Designing a minibinder for a 4Fe-4S dicluster protein

The target is a 4Fe-4S dicluster domain-containing protein from Adlercreutzia.

Target sequence: MGKKGFHFNQSLCSGCHSCMMVCKENHHLPEGAFFRRVSSFVSENGSKPGVFHLSLACNHCMDPACVANCPVGAMYVDEEDGTVQHDDSACIGCQSCVKSCPYGAPQYRVDLNITQKCDGCYDLRAKGIEPDCVQACLMRALTFGDMEETGTNLGKVACAPESTTSPATYVDESAYAASSFRDWLM

Starting binder sequence: GEEEEKKRRKKKLKRAAIYGLINQNIQLYNLFKYKGGNLSKEDIEQIIKMIKTIKELLKKILKYD

Backbone model:
């Protein structure tokens, strides 16, 4: 019953990027490395053009490709909360998880010769503290908590990759997230 | 200890809020530049969200002095 995951509401997100920066700083990520990334899009459906955003990190999938493809068991599903975790000490740096994840969540750390990714801020949550990205999201677009077994839709969200990994992320899509849109490059 | 870790976390949240403030202002400028004067009701709602975010970020930054 304890499957944890993210809920993201596109109608509330303003695209400020605080969530990705606090995550980067808390995990001591070098320049160019991000566990959480915000993508921004502009609608091409002319009668209602608008900007919308998607904040994603590891989606702690119920059928994780990274676990299935890890030859040494460094990727695993936590028995208590269902999040996908990585044991840095077991990792051999083969990058199979990087290549297999449809969301690009695992990041190969050249400086450490291992892969790392979002861990749902497991240690903070053990202390009763919300993940850093949730704390940083002042518009409350991003939350973390219990997921219903059927309560994920990320694999069907237009601005996200299609997948069969059953990601534990639910997205309330923006009205601007019509099927016709492009990256918002400013 | 725990107090030192808590201080480091608050400092990290302050820096993230400063980054968010700068980035949100840039995005707001670009939205107006892209749209000109052709703002829909939905665009106005997005602008209001951006302004509210800027206000909350400023409050947070000042709180972490």
């Amino acid at each position: 019953m304890g499957k944890k995951g993210f809920h993201f509401n596109q109608s509330l997100c303003s695209g400020c990027h605080s969530c990705m920066m606090v995550c980067k700083e808390n995990h001591h990520l070098p320049e160019g490395a991000f566990f959480r990334r915000v993508s921004s899009f502009v609608s091409e459906n002319g009668s209602k053009p608008g900007v919308f955003h998607l904040s994603l990190a590891c989606n702690h999938c119920m059928d994780p490709a990274c676990v299935a493809n890890c030859p040494v068991g460094a990727m695993y599903v936590d028995e208590e909360d269902g999040t996908v975790q990585h044991d840095d000490s077991a990792c051999i740096g083969c990058q199979s998880c990087v290549k297999s994840c449809p969301y690009g969540a695992p990041q190969y750390r050249v400086d450490l010769n291992i892969t790392q990714k979002c861990d749902g801020c497991y240690d903070l949550r053990a202390k009763g503290i919300e993940p850093d990205c949730v704390q940083a999201c002042l518009m409350r677009a991003l939350t973390f908590g219990d997921m219903e077994e059927t309560g994920t839709n990320l694999g069907k969200v237009a601005c996200a990759p299609e997948s069969t990994t059953s990601p534990a992320t639910y997205v309330d899509e923006s009205a601007y997230a019509a099927s016709s849109f492009r990256d918002w490059l400013m | 200890g725990e107090e030192e870790e808590k201080k480091r976390r608050k400092k990290k949240l302050k820096r993230a809020a400063i980054y968010g403030l700068i980035n949100q202002n840039i995005q707001l400028y670009n939205l107006f530049k892209y749209k000109g004067g052709n703002l829909s009701k939905e665009d106005i709602e997005q602008i209001i969200k951006m302004i509210k975010t800027i206000k909350e970020l400023l409050k947070k930054i000042l709180k972490y002095d």

All structures and effects on binding described here are computed, and none has been measured.

What happens in the first round with G20Y, at a glycine in the binder's first helix that grazes target Cys16 and Ser18? The modelled interface deteriorates sharply, so the starting sequence remains the best design so far. The variant finds no reliable placement on the target. Glycine probably lets the helix lie close to this surface, leaving too little room for a tyrosine ring.

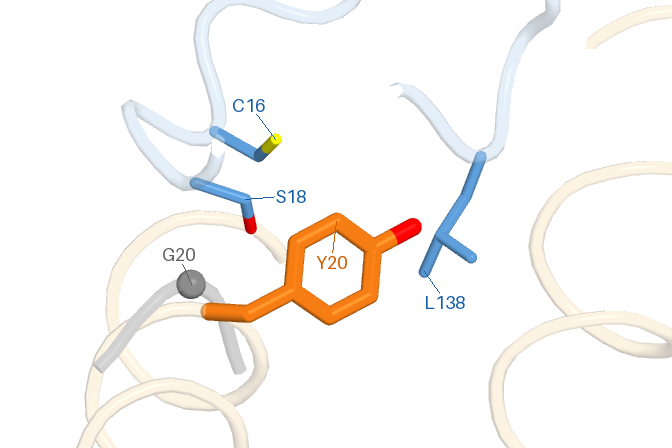
G20Y beside target Cys16, Ser18 and Leu138, with the old side chain gray, the new one orange and the target's residues blue. The close-ups each come from a single predicted structure, whose polar contacts are dashed; the discussion ignores those that don't recur across predictions.

What does L57A do in the binder's second helix, where the leucine rests against target Leu138? The replacement is computed to be favorable and is carried forward. Ala57 still touches target Leu138. Elsewhere, binder Arg9, Tyr34 and Met50 gain contacts with target Asn26, Trp184 and Ser14, respectively, while a few other contacts lapse. Leucine's branched shape may fit this spot poorly, so that removing it lets the helices settle differently.

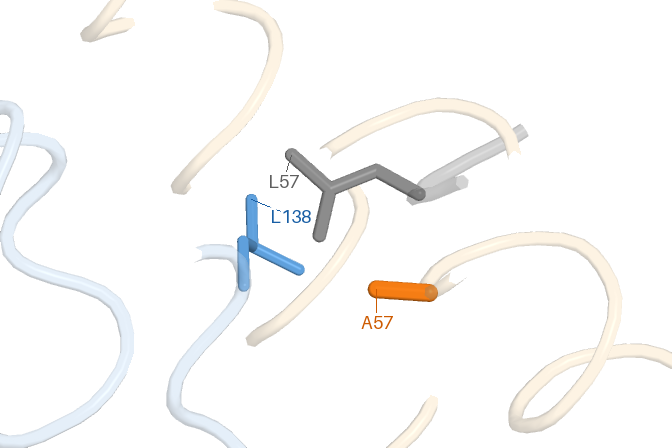
L57A beside target Leu138, with the old binder laid onto the new pose.

How does I61L fare, one turn along the same helix, where the isoleucine only brushes target Gln135 and Leu138? The variant is expected to be a weaker binder than the best design so far and is dropped. Its position on the target is uncertain, and such faint original contacts do not explain the loss. Isoleucine's shape may matter for holding the binder's helices together.

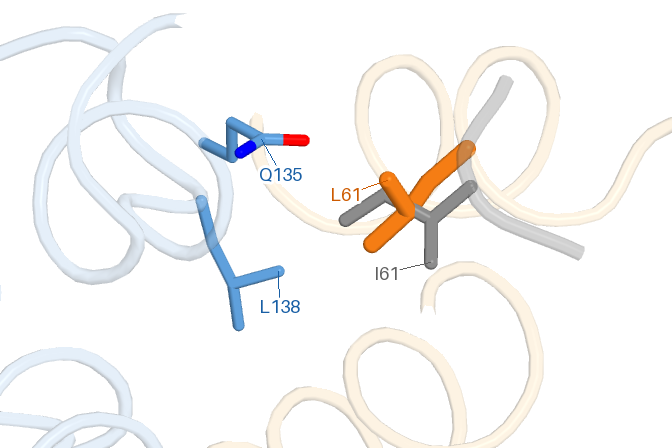
I61L with target Gln135 and Leu138.

Binder Leu21, in the first helix, has only a glancing contact with target Leu138, so what follows from L21Q? The replacement is computed to be strongly unfavorable and is not kept. No dependable bound arrangement emerges. The leucine may support the binder's hydrophobic core just behind the interface, where a polar amide would be costly to bury.

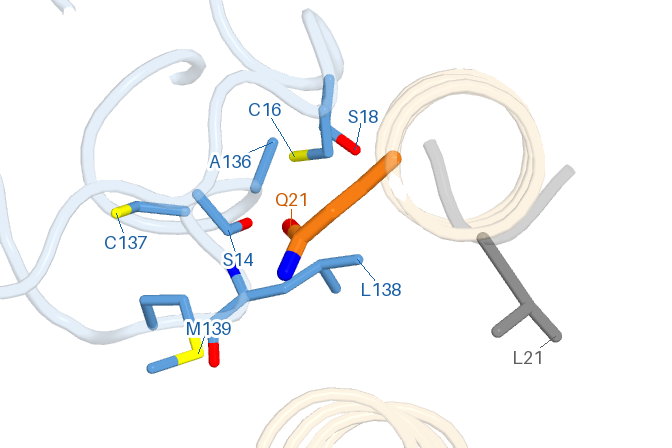
L21Q laid onto the earlier design's pose, near target Cys16, Ser18, Leu138 and Met139.

What if Y34E is paired with I61H, when binder Tyr34 lies against target Val42, Pro49 and Trp184 and binder Ile61 skims target Gln135 and Leu138? The modelled interface deteriorates greatly, and both replacements are discarded. The variant cannot be placed with confidence. Glutamate seems ill suited to a nonpolar patch, and histidine may disturb packing around position 61, but their effects cannot be separated.

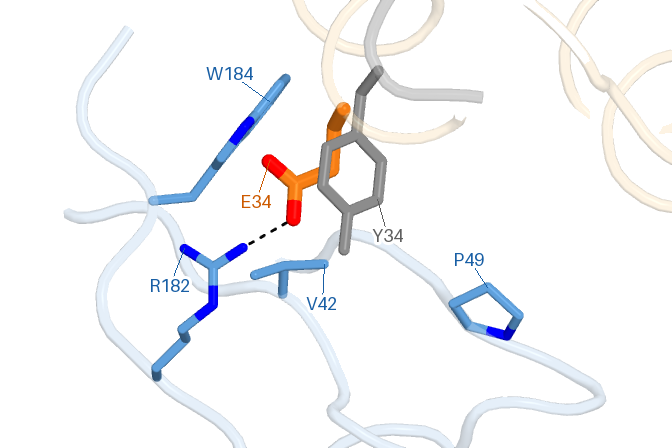
Y34E with target Val42, Pro49, Arg182 and Trp184.

How does G20Y behave alongside Y34K, with the glycine lightly touching target Cys16, Ser18 and Leu138 and the original tyrosine covering target Val42, Pro49 and Trp184? This design is expected to be a much weaker binder and is set aside. It has no well-defined binding position. G20Y was already damaging alone in the starting design, so crowding could account for the result, and the round says little about lysine at position 34.

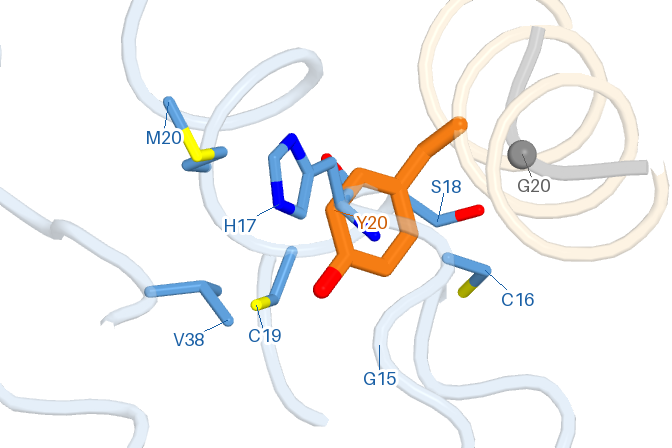
G20Y laid onto the earlier design's pose, near target Gly15, Cys16, His17 and Ser18.

What comes of combining E2D and Q27Y in the first helix, where binder Glu2 just reaches target Lys127 and binder Gln27 hydrogen-bonds to the backbone of target Gly15? The pair is computed to be highly unfavorable, and neither is retained. The model offers no trustworthy complex. Trading a hydrogen-bonding amide for a bulky ring is a likelier cause than shortening a peripheral acid, though neither is tested alone.

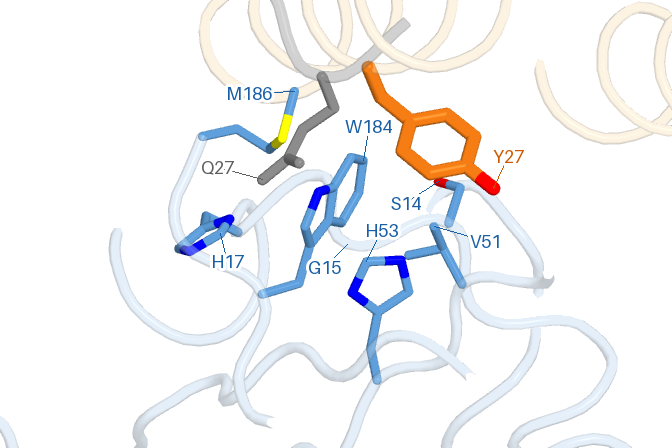
Q27Y with target Gly15, His17, Trp184 and Met186.

Binder Asn23 hydrogen-bonds to the backbone of target Gly15 and Cys16, and binder Gln27 to that same glycine, so what do N23K and Q27F do together? The modelled interface deteriorates severely, leaving the best design so far unchanged. No clear docking arrangement is predicted. Phenylalanine's side chain cannot replace the amide's hydrogen bond, and lysine is longer than asparagine and charged, so either could spoil the fit to this target loop.

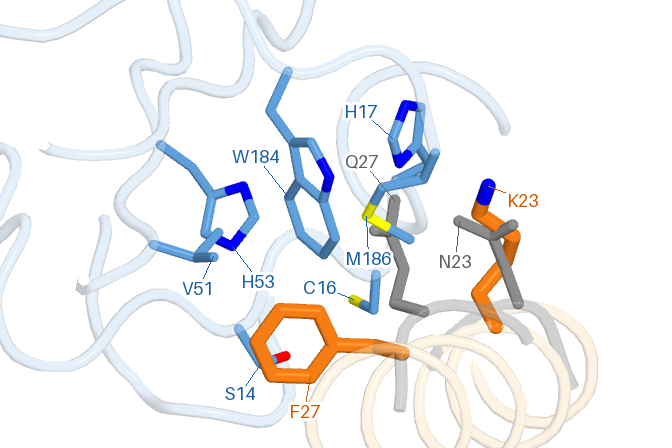
Q27F and N23K with target Ser14, Cys16, His17 and Trp184.

What is the effect of A17E with I61R, where binder Ala17 lies at the edge of contact with target Ser18 and Leu138, and binder Ile61 with target Gln135 and Leu138? A far weaker binder is expected, and the pair is dropped. The new contacts cannot be assigned reliably. Both replacements bring long, charged side chains near hydrophobic target Leu138, where they may lack room or access to water.

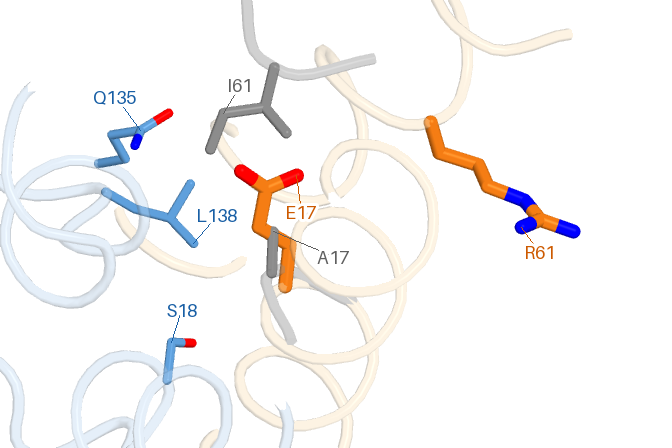
A17E and I61R with target Ser18, Gln135 and Leu138.

How do Q24V and N30K play out in the first helix, where binder Gln24 hydrogen-bonds to the backbone and side chain of target Ser14 and binder Asn30 touches target Met186? The modelled interface holds about level, and the pair is not adopted. Val24 gives up those hydrogen bonds and leans on target Cys16, while binder Asn23 loses its bond to target Gly15. Lys30 lies along target Trp184 and Met186 and hydrogen-bonds to the latter's backbone. The gains may offset the losses.

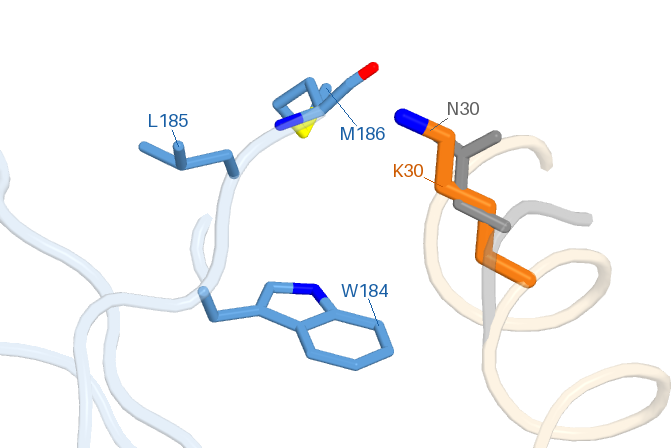
N30K with target Trp184, Leu185 and Met186.

What about K33L, at a first-helix lysine with no lasting target contact? It is computed to be unfavorable and is left behind. Leu33 makes no steady contact either, so the effect appears indirect. The contacts that binder Arg9, Tyr34 and Met50 gained with L57A disappear, although binder Asn23 and Lys49 gain hydrogen bonds to target His17 and Ser11, respectively. The binder may be seated a little differently.

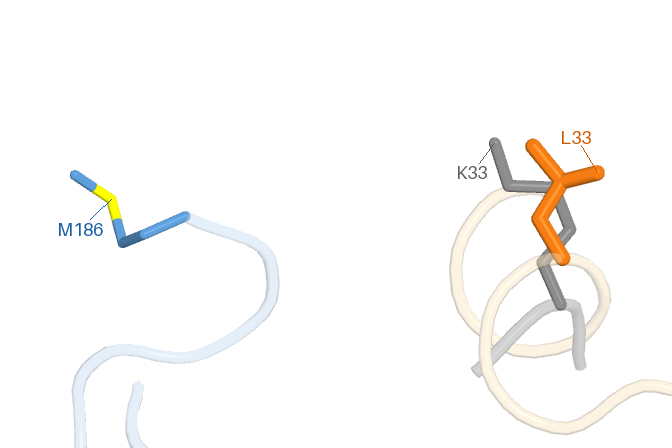
K33L with target Met186.

What does R9H change, given that this first-helix arginine touches target Asn26 and Leu124 and forms a salt bridge with target Asp132? The replacement is computed to be roughly neutral, so arginine stays. His9 hydrogen-bonds to target Asp132, and binder Glu5 gains a salt bridge with target Lys127. These polar contacts plausibly make up for those lost.

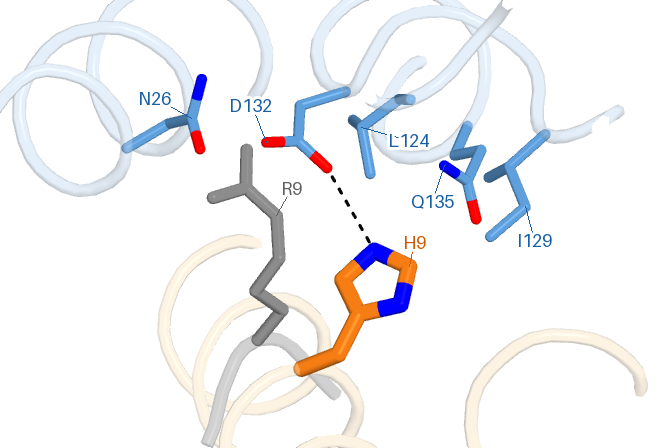
R9H with target Asn26, Leu124 and Asp132.

What results from A16D with Q24V, when binder Ala16 sits against target Val22 and hydrogen-bonds through its backbone to target Ser18, and binder Gln24 hydrogen-bonds to target Ser14? The variant is expected to be a much weaker binder and is discarded. Where it would sit on the target is unclear. Since Q24V was tolerated alongside N30K, suspicion falls on aspartate, which would push a charge against nonpolar target Val22, though it is not tested alone.

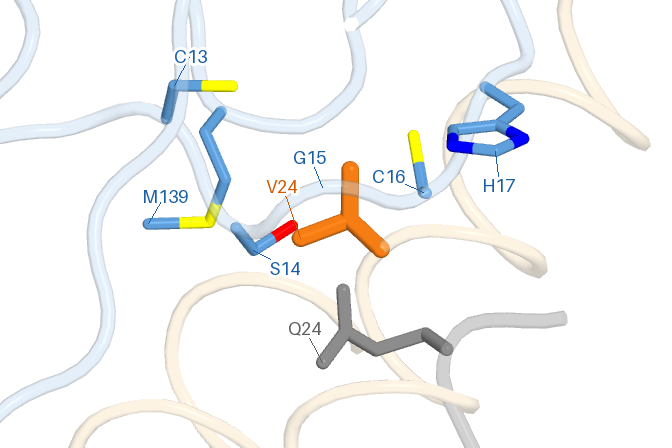
Q24V laid onto the earlier design's pose, near target Ser14, Gly15, Cys16 and Met139.

What happens with A57H and K60R in the second helix, where binder Ala57 touches target Leu138 and binder Lys60 has no persistent partner on the target? The modelled interface improves greatly, and this becomes the best design so far. His57 nestles against target Cys16 and Leu138 and hydrogen-bonds to target Ser18. Arg60 lies along target Leu138 and hydrogen-bonds to the backbone of target Gln135.

The binder also shifts: its Lys12 gains contacts with target Val22 and Asn26, while its Arg9 leaves its former partners for target Ile129. Histidine's flat, polar ring can make a hydrogen bond that neither leucine nor alanine offers, which suggests that shape and chemistry matter more than size at position 57. The credit belongs to the pair, however, since neither replacement is tested alone.

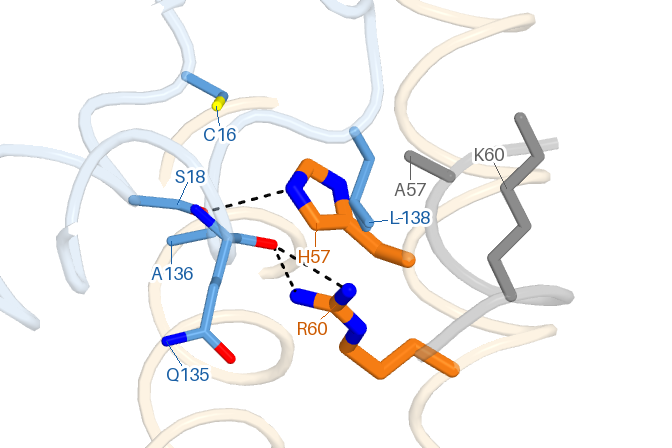
A57H and K60R with target Cys16, Ser18, Gln135 and Leu138, with the old binder laid onto the new pose.

How does E42M turn out in the second helix, where the glutamate rests on target Pro49, Gly50 and Tyr176? A stronger binder is expected, and the replacement joins the best design so far. Met42 keeps the contacts with target Pro49 and Gly50 and reaches target Val42 in place of Tyr176. A flexible, uncharged side chain probably suits this largely nonpolar patch better than an acid does.

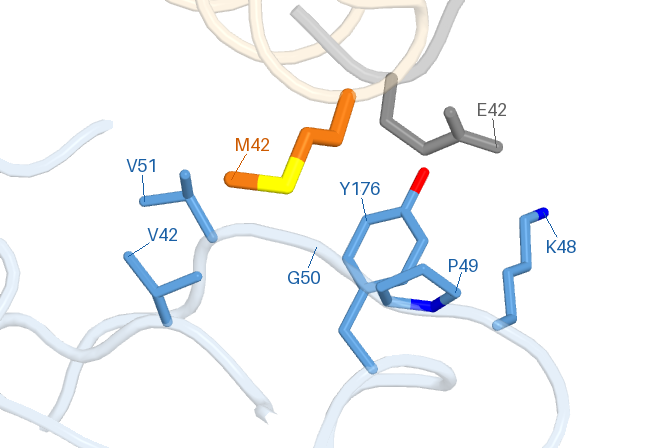
E42M with target Val42, Pro49, Gly50 and Tyr176.

What does M50R do, at a second-helix methionine that only grazes target Ser14 and Trp184? It is computed to be strongly unfavorable, so methionine stays. Arg50 makes only faint contact with target Ser14 and His53. Binder Lys12 and Asn30 lose their hydrogen bonds to target Asn26 and Met186, respectively, and binder Gln27 parts from target Trp184. A charge with no partner here may unsettle the fit more widely.

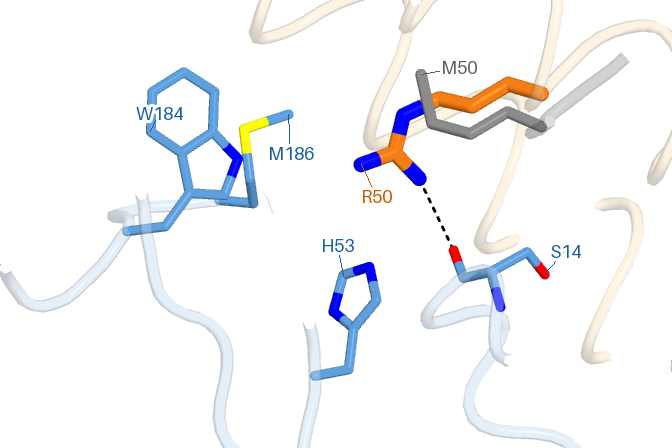
M50R with target Ser14, His53, Trp184 and Met186.

The best design overall carries E42M, L57H (reached by way of alanine) and K60R. Its interface is predicted with confidence, and it is expected to be a far stronger binder than the starting design.

Final binder sequence: GEEEEKKRRKKKLKRAAIYGLINQNIQLYNLFKYKGGNLSKMDIEQIIKMIKTIKEHLKRILKYD

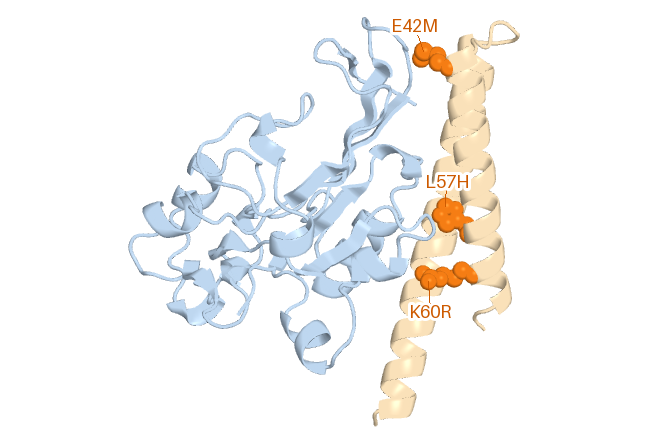
The whole final complex, with the target pale blue, the binder pale orange and the side chains that differ from the start as orange spheres.

The predictions favor a binder that meets the target's Ser14 to Ser18 stretch with hydrogen bonds and covers the nonpolar patches nearby. In the binder's first helix, that means small residues at positions 16, 17 and 20 and amides at 23, 24 and 27, although valine at 24 is tolerated alongside lysine at 30. Binder Glu5, Lys12 and Arg15 add salt bridges to target Lys127, Asp132 and Glu25, respectively. In the second helix, binder Gln46, Lys49 and Thr53 hydrogen-bond at and around target Ser14. Histidine at 57 with arginine at 60 is favored beside target Leu138, as is methionine at 42 against target Val42 and Pro49.

The predictions argue against bulk at binder position 20, a polar residue at 21, a positive charge at 50 and leucine at 33 or 61, even though the original residues touch the target little or not at all. Aromatic rings at 27 and charges at 16, 17, 23, 34 or 61 also look best avoided, but that evidence comes only from paired replacements.